# Editing an antibody Fv against small archaeal modifier protein 2

The target was small archaeal modifier protein 2 from an unclassified Methanothrix.

Target sequence: MAVVEATLVKGKEETRKSVCLPDGATYYDLLDALQVNSETVMVLRDGQPVPEDDRIGPGSIRILQVVSSG

Starting Fv, numbered sequentially along each chain: VH: EVQLVESGGGLVKPGGSLKLSCAASGFTSDTYWMSWVRQTPEKRLEWVAMIYDEGDEKYYPDSVKGRFTISRDNAKNTLYLQMSSLRSEDTAMYYCARGEGSSPDHYWGQGTLVTVSS VL: DIQMTQSPASQSASLGESVTITCLASQTVLYQLAWYQQKPGKSPQLLIYAADRPADGVPSRFSGSGSGTKFSFKISSLQAEDFVSYYCQQLLIIPFTFGGGTKLEIK

Predicted complex (target, then binder):
Amino acid sequence: MAVVEATLVKGKEETRKSVCLPDGATYYDLLDALQVNSETVMVLRDGQPVPEDDRIGPGSIRILQVVSSG
Amino acid sequence: EVQLVESGGGLVKPGGSLKLSCAASGFTSDTYWMSWVRQTPEKRLEWVAMIYDEGDEKYYPDSVKGRFTISRDNAKNTLYLQMSSLRSEDTAMYYCARGEGSSPDHYWGQGTLVTVSS
Amino acid sequence: DIQMTQSPASQSASLGESVTITCLASQTVLYQLAWYQQKPGKSPQLLIYAADRPADGVPSRFSGSGSGTKFSFKISSLQAEDFVSYYCQQLLIIPFTFGGGTKLEIK
């Protein structure tokens, strides 16, 4: 088990969350724990987009709400 | 044999400070965390601090954030809780706990009593 | 913070009966739920972790179930030593909040 910190960003609002997940958890698992629809966000690690099915790695996690244009 | 032994509790006036210690022994894994959990006179259990093994990352609920500081000395296998600006609602039995496997509160000490009273 | 609503707060039962204790989480905690037993004057002791996994040495009469927001803890065939207090704790989102506890009393 490891603690994962993530910042949820909605426009100008930022909310910090700390989630305890099993070793080997993915960014999908993090989004599920936070009740976030994976299709509505972009996950950044140290400012860089990461695939949501990647295992969570070290670094700062930001979860940005993506504006749908469609 | 796994043991956690708390010490440092006592009677303190509101606004005062107190430092708790938890001596740990018998642990063989380095992938774990340690925490402080308190039990109020009404028997409610409240998680109040955690430190993660490798990052020295520290976590607190809003009720104690800014007033309590968890720390540890790995060479001594000792966990600390520095408490300041104590309030009457901080009166509780303070337990040291250590995680293992999939549970952060797997092992518990016997507790040390903190009473905050005028 | 995730609120854990534990029920009942107290329960009377007789030796040999079965009881079920419930915890409801204010949002999903997946399977990240533990159950503790606390005897008077002692610290809590882990019985069940990950919702349904017994800790080492826990008698088979203790069991847990559930996922998401609703969890149950069952004691079958109650023994005299079982009439103590029980707590749940969610272990997904910090702060790791506890239920309010259930005191089990002999009838």

All structures and binding effects described here came from computation, not from experiment.

## Round 1

Light-chain I94L, in CDR-L3, was predicted to be neutral. Neither version could be placed on the target with confidence, so this exchange of isomers revealed little about the position. The starting design remained the incumbent.

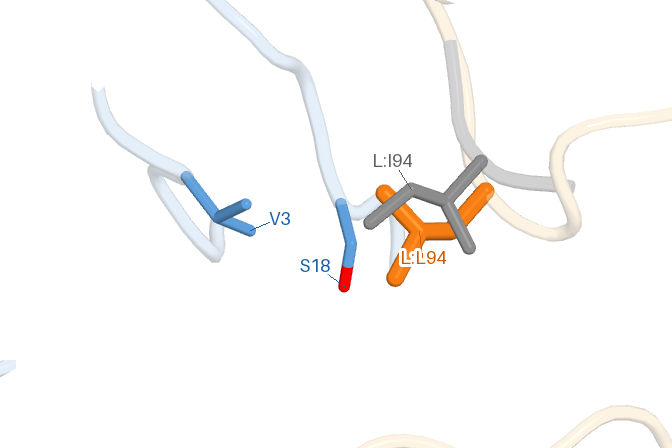
Light-chain I94L near target V3 and S18, with the old side chain gray, the new one orange and target residues blue. Dashes in these pictures mark polar contacts in a single prediction; the discussion ignores those that don't recur across predictions.

## Round 2

Heavy-chain S102D, in CDR-H3, was predicted to strengthen binding. The serine design had no reliable placement, whereas the new one settled with D102 against M1, the target's first residue. A longer, negatively charged side chain may have suited the polar backbone at this chain end. The edit was carried forward.

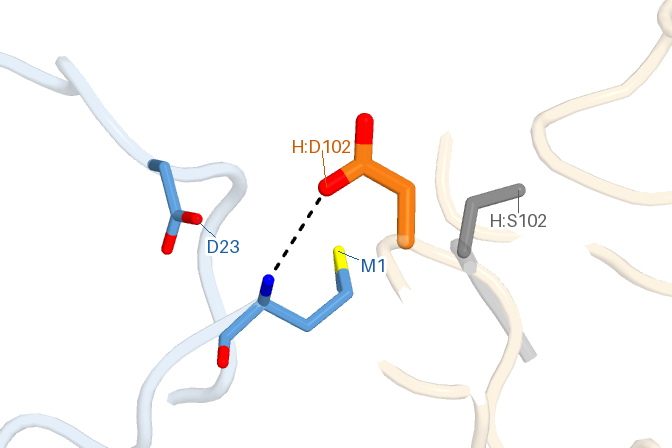
Heavy-chain S102D with target M1 and D23.

## Round 3

With heavy-chain W33I, in CDR-H1, predicted affinity fell. Tryptophan had lain against target M1 and C20, but isoleucine only grazed M1, and heavy-chain Y59 also lost its contact with target S18. The broad indole ring probably covered a surface that a short, branched side chain could not span. W33 was kept.

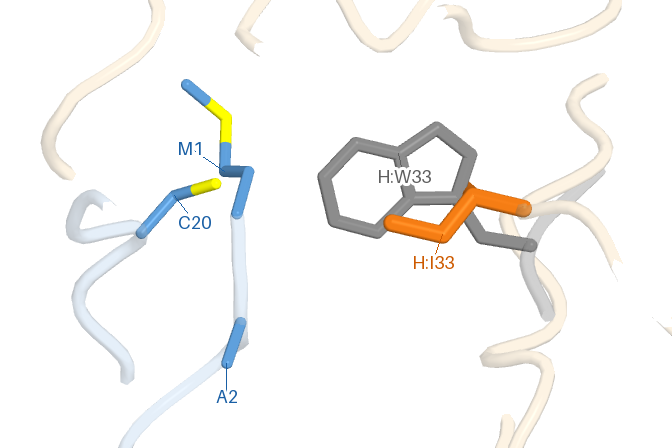
Heavy-chain W33I with target M1, A2 and C20.

## Round 4

Light-chain L30S, in CDR-L1, was predicted to be deleterious. Leucine had rested on A33 in a target helix, while serine made no lasting contact. Alanine offers only a small nonpolar surface, and covering it presumably required leucine's reach and hydrophobicity. The incumbent stood.

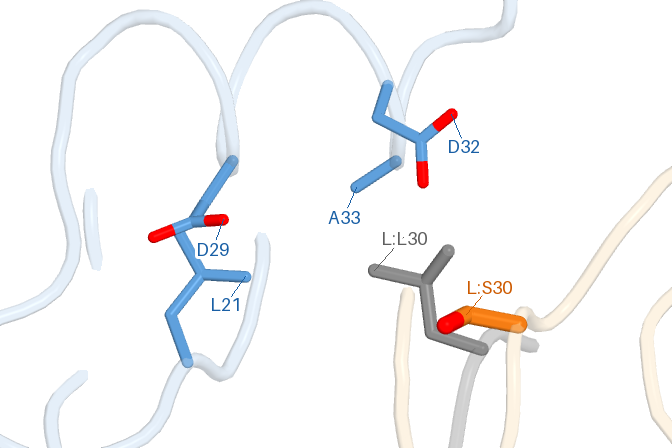
Light-chain L30S with target L21, D29, D32 and A33.

## Round 5

Heavy-chain G55E, light-chain L91G and light-chain I94L together ranked better, and this variant became the incumbent.

Heavy-chain position 55, in CDR-H2, stayed clear of the target, and light-chain position 91, in CDR-L3, brushed target C20 before and after. Light-chain L94 kept isoleucine's contact and main-chain hydrogen bond with target S18, though not its contact with V3. Elsewhere, heavy-chain W33 gained a hydrogen bond to the target M1 backbone but left C20, and heavy-chain Y59 left S18. The pattern suggested a small shift of the Fv that could not be credited to any single edit.

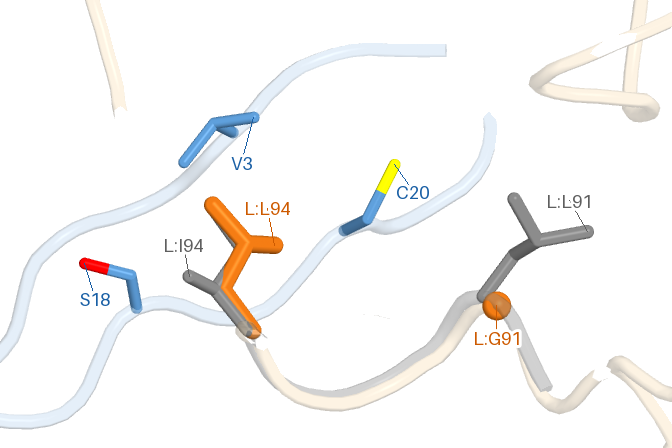
Light-chain I94L and L91G with target V3, S18 and C20.

## Round 6

Heavy-chain G101H, in CDR-H3, was predicted to be harmless. Histidine, like glycine, made only glancing contact with target M1, so the loop apparently had room for a ring but gained nothing from it. The incumbent retained G101.

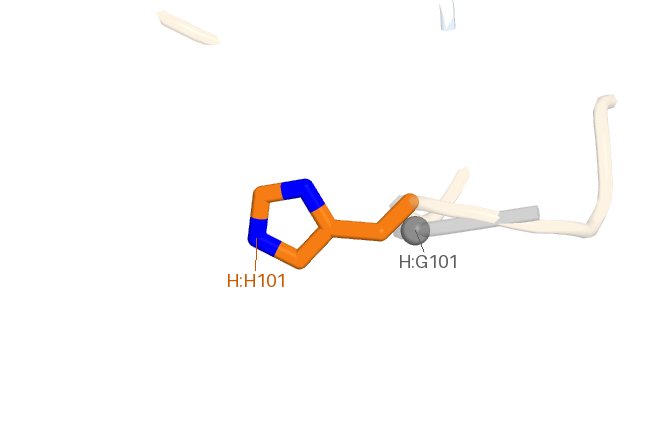
Heavy-chain G101H, with no target residue close enough to be drawn.

## Round 7

Predicted affinity rose with heavy-chain G99S, in CDR-H3. Neither glycine nor serine engaged the target, but other residues in the loop gained contacts. Heavy-chain D102 formed a hydrogen bond to the target M1 backbone and met P22, while heavy-chain P104 settled against M1. Serine permits fewer backbone conformations than glycine and may have steadied the loop in a useful shape. S99 joined the incumbent.

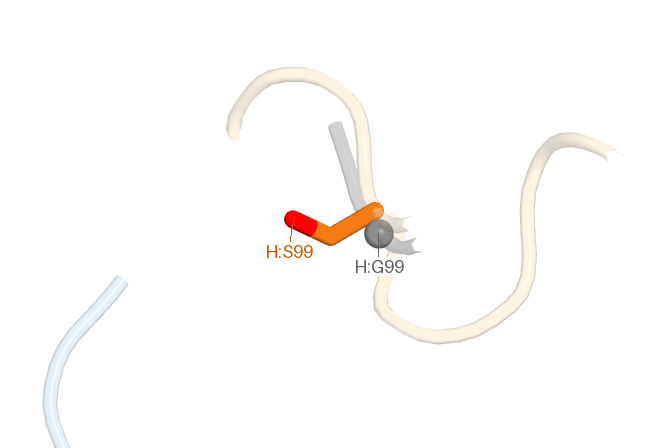
Heavy-chain G99S, with no target residue near enough to appear.

## Round 8

Light-chain L92F, in CDR-L3, was predicted to weaken binding greatly. Leucine had fitted against target V19 and A33, between a strand and a helix, while its backbone hydrogen-bonded to that of C20. With phenylalanine, the complex could no longer be modelled confidently. The ring was hydrophobic too, but perhaps too large and rigid for the space. L92 stayed.

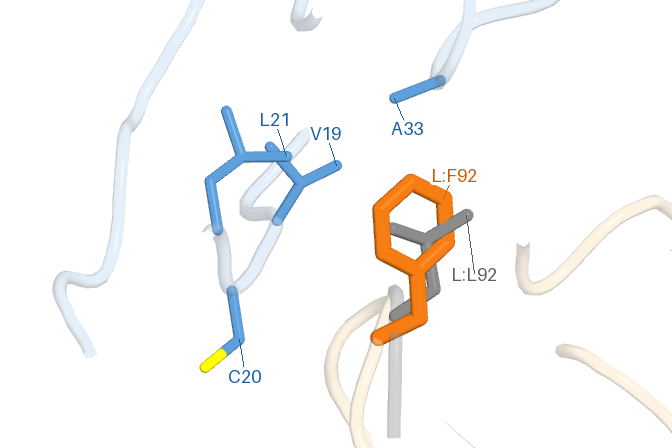
Light-chain L92F with target V19, C20, L21 and A33.

## Round 9

Heavy-chain T31D, in CDR-H1, left predicted affinity about the same. Neither residue had a persistent contact with the target, so the added charge evidently found no partner. The edit was not adopted.

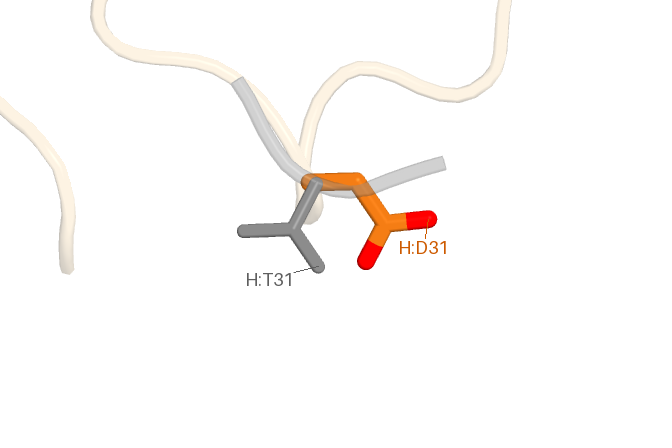
Heavy-chain T31D, with no target residue within drawing range.

## Round 10

The combination of heavy-chain D102M, light-chain L92H and light-chain F96Y ranked far worse. In the incumbent, heavy-chain D102 bonded to the target M1 backbone and touched P22, light-chain L92 met V19, C20 and A33, and light-chain F96, in CDR-L3, lay on C20.

The variant had no dependable binding orientation. Methionine lacked the carboxylate, while histidine and tyrosine brought polar groups to largely nonpolar contacts. Any of these could have mattered, and all were discarded.

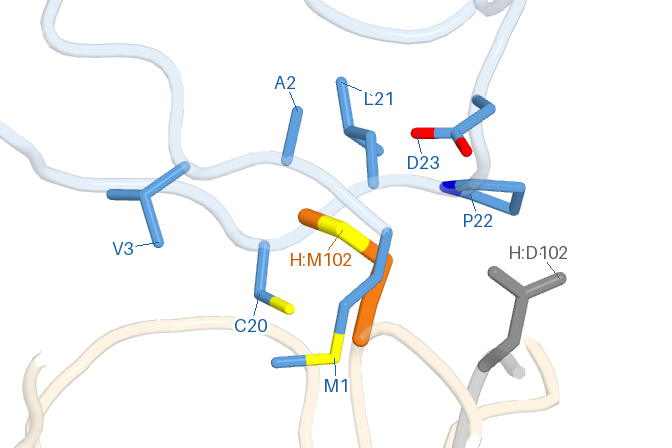
Heavy-chain D102M, with the variant laid onto the earlier design's pose beside target M1, A2, V3, C20, L21, P22 and D23.

## Round 11

Heavy-chain M50P, in CDR-H2, was predicted to be very harmful. Methionine had only skimmed target M1 and V3, and proline lost even that. Heavy-chain W33 lost its packing and hydrogen bond with M1, and heavy-chain Y59 left V3, although heavy-chain D102 gained packing against M1. Proline restricts the backbone and lacks an amide hydrogen, so it may have distorted the support for W33 and Y59. M50 was retained.

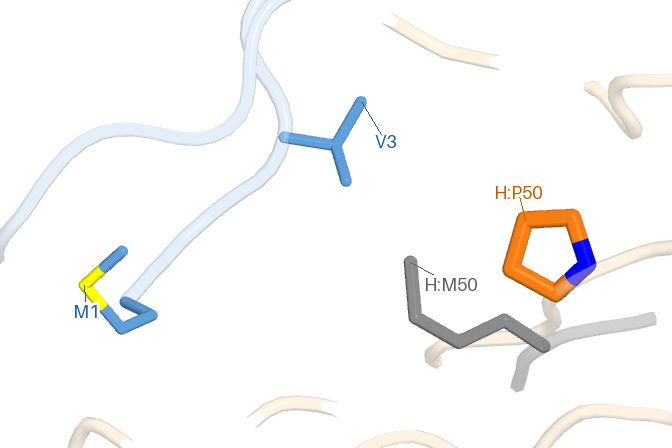
Heavy-chain M50P with target M1 and V3.

## Round 12

Predicted affinity fell sharply with light-chain L92R. Arginine kept the main-chain hydrogen bond to target C20 and the contact with A33, and it added a salt bridge to D32. However, it lost V19, and light-chain L30 came away from D32 and A33. An exposed ion pair apparently could not repay the lost packing. As with phenylalanine, a larger residue seemed to fit poorly here, and the incumbent kept leucine.

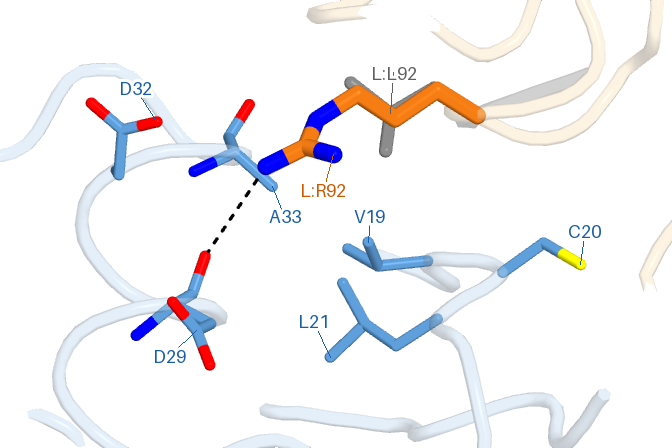
Light-chain L92R with target V19, C20, L21, D29, D32 and A33.

## Round 13

Heavy-chain E55G, heavy-chain E100G and light-chain Q32M were jointly predicted to be strongly deleterious. The heavy-chain positions, in CDR-H2 and CDR-H3, stayed off the target. In CDR-L1, Q32 had hydrogen-bonded to the target C20 backbone, whereas methionine lay against M1 instead.

Heavy-chain W33 and D102 lost their hydrogen bonds to M1, and heavy-chain Y59 left target E5. In exchange, W33 reached C20 and heavy-chain Y52 reached V3. Losing the glutamine amide or loosening the loops with glycine could each have contributed. None of the edits was kept.

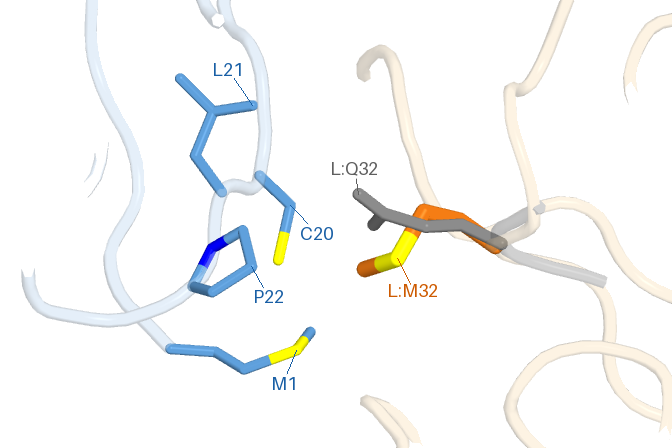
Light-chain Q32M with target M1, C20, L21 and P22.

## Round 14

Light-chain L94D ranked far below the incumbent. Leucine had by now been covering target V3 as well as S18, with its backbone bonded to that of S18. The aspartate variant could not be positioned reliably. Isoleucine and leucine had both been accommodated here, so the likely problem was the cost of pressing a charge against nonpolar V3. L94 remained.

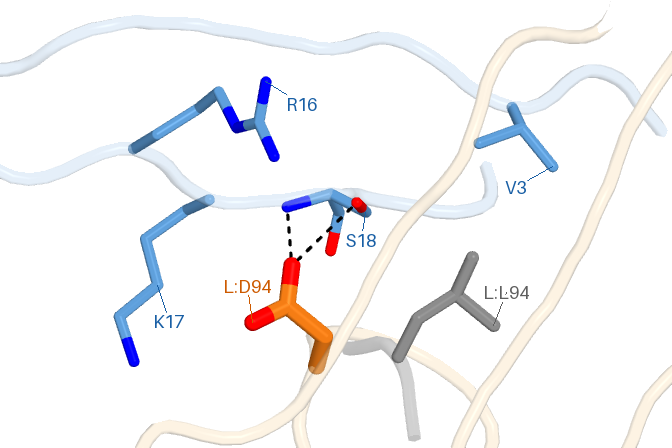
Light-chain L94D with target V3, R16, K17 and S18.

## Round 15

Together, heavy-chain G101L, light-chain G91Y and light-chain I93R were predicted to weaken binding severely. The heavy-chain and light-chain glycines had lightly touched target M1 and C20 respectively, and I93, in CDR-L3, had rested on V19. No trustworthy arrangement emerged for the variant.

Heavy-chain position 101 had tolerated histidine, which cast more suspicion on crowding or charge in CDR-L3, but the causes could not be separated. The incumbent was unchanged.

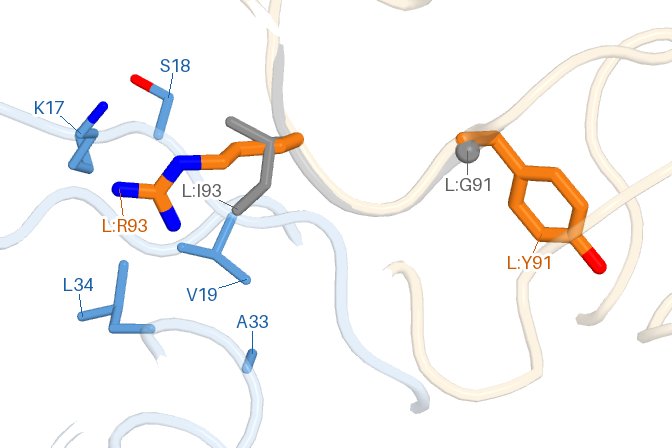
Light-chain I93R and G91Y, with the variant laid onto the earlier design's pose beside target K17, S18, V19, A33 and L34.

## Round 16

Heavy-chain Y59H, light-chain Y31F and light-chain F96T lowered predicted affinity greatly. In CDR-H2, histidine kept tyrosine's contact with target V3 but not with E5. In CDR-L1, F31 lost the faint contact Y31 had made with P22. T96 gave up target C20, which light-chain L94 now touched.

Heavy-chain D102 also lost its M1 hydrogen bond and P22 contact, and heavy-chain P104 left M1. Smaller side chains seemed to have loosened the interface broadly, though no edit was tested alone. All were dropped.

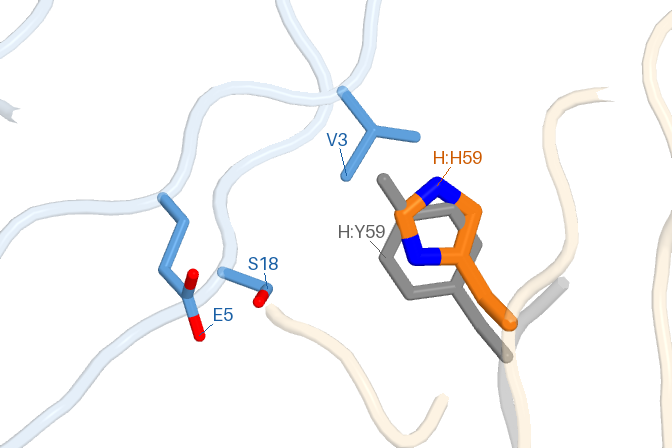
Heavy-chain Y59H with target V3, E5 and S18.

## Round 17

Light-chain L92F, L94Y and F96L, all in CDR-L3, were predicted to be highly deleterious. The original residues had lined target S18, V19 and C20 and reached V3 and A33, but the variant's placement was uncertain. L92F alone had produced a similar result in round 8, so little could be concluded about the other edits. The incumbent was kept.

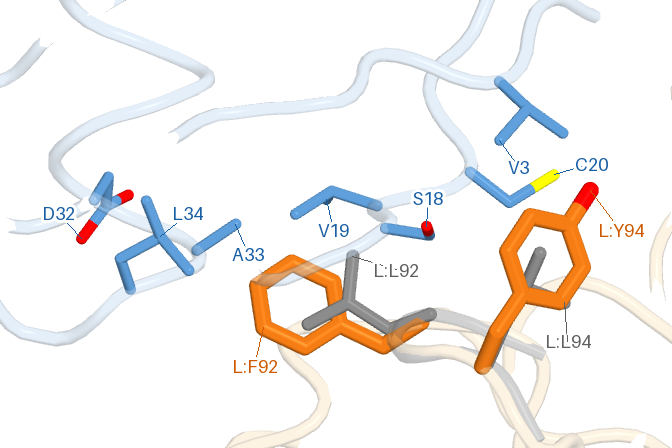
Light-chain L92F and L94Y, with the variant laid onto the earlier design's pose beside target V3, S18, V19, C20, D32, A33 and L34.

## Round 18

Heavy-chain Y59V ranked worse. Tyrosine had stretched across target V3 and E5, whereas valine reached neither. Heavy-chain W33 and D102 lost their hydrogen bonds to M1, and D102 left P22. New contacts of W33 with C20, D102 with M1 and heavy-chain Y52 with V3 did not compensate. Since the histidine variant had also lost E5, tyrosine's length probably mattered. Y59 was retained.

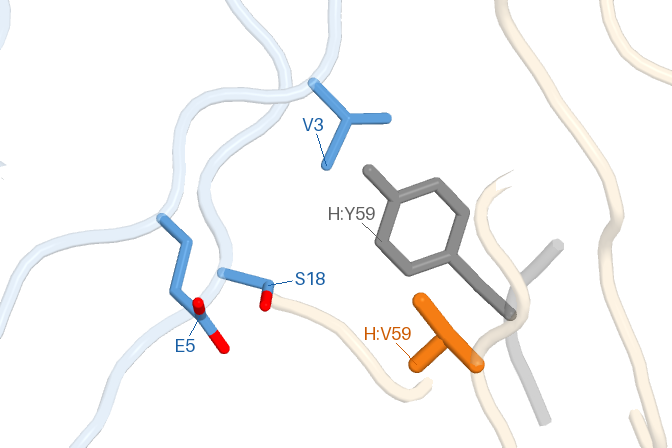
Heavy-chain Y59V with target V3, E5 and S18.

## The final design and what the target wants

The best design was the incumbent from round 7, carrying heavy-chain G55E, G99S and S102D and light-chain L91G and I94L. It ranked far better than the start, and its predicted interface was moderately confident.

Final sequence: VH: EVQLVESGGGLVKPGGSLKLSCAASGFTSDTYWMSWVRQTPEKRLEWVAMIYDEEDEKYYPDSVKGRFTISRDNAKNTLYLQMSSLRSEDTAMYYCARSEGDSPDHYWGQGTLVTVSS VL: DIQMTQSPASQSASLGESVTITCLASQTVLYQLAWYQQKPGKSPQLLIYAADRPADGVPSRFSGSGSGTKFSFKISSLQAEDFVSYYCQQGLILPFTFGGGTKLEIK

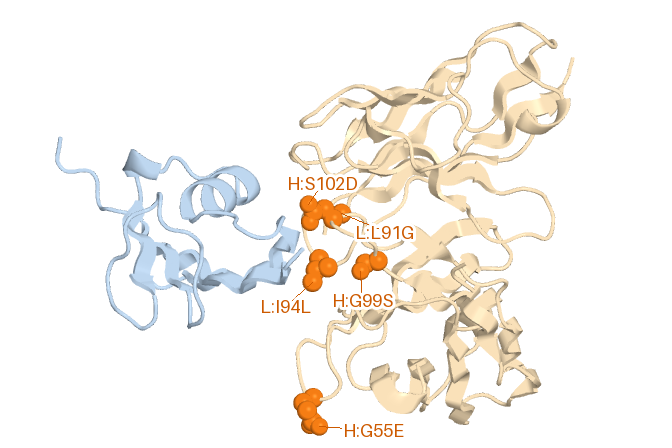
The whole final complex, with the target pale blue, the binder pale orange and side chains that differ from the start shown as orange spheres.

The predictions favored a CDR-L3 running along the target strand, with main-chain hydrogen bonds from light-chain L92 to C20 and from L94 to S18. Position 92 suited leucine against target V19 and A33, and position 94 suited an aliphatic residue against V3. Light-chain I93 and F96 supplied nonpolar cover for V19 and C20, and Q32 offered an amide to the C20 backbone, although these were changed only in combinations. At the target helix, light-chain L30 provided hydrophobic reach to D32 and A33, while T28 touched nearby Q35.

On the heavy chain, the predictions favored large aromatics, with W33 over target M1 and V3 and Y59 over V3 and E5. They also favored hydrogen bonds from W33 and D102 to the M1 backbone, with P104 alongside and serine at position 99 apparently supporting the loop.

The changes to avoid, by these predictions, were shrinking heavy-chain W33, heavy-chain Y59 or light-chain L30, enlarging light-chain L92 even to gain a salt bridge, placing aspartate at light-chain position 94, and introducing proline at heavy-chain position 50.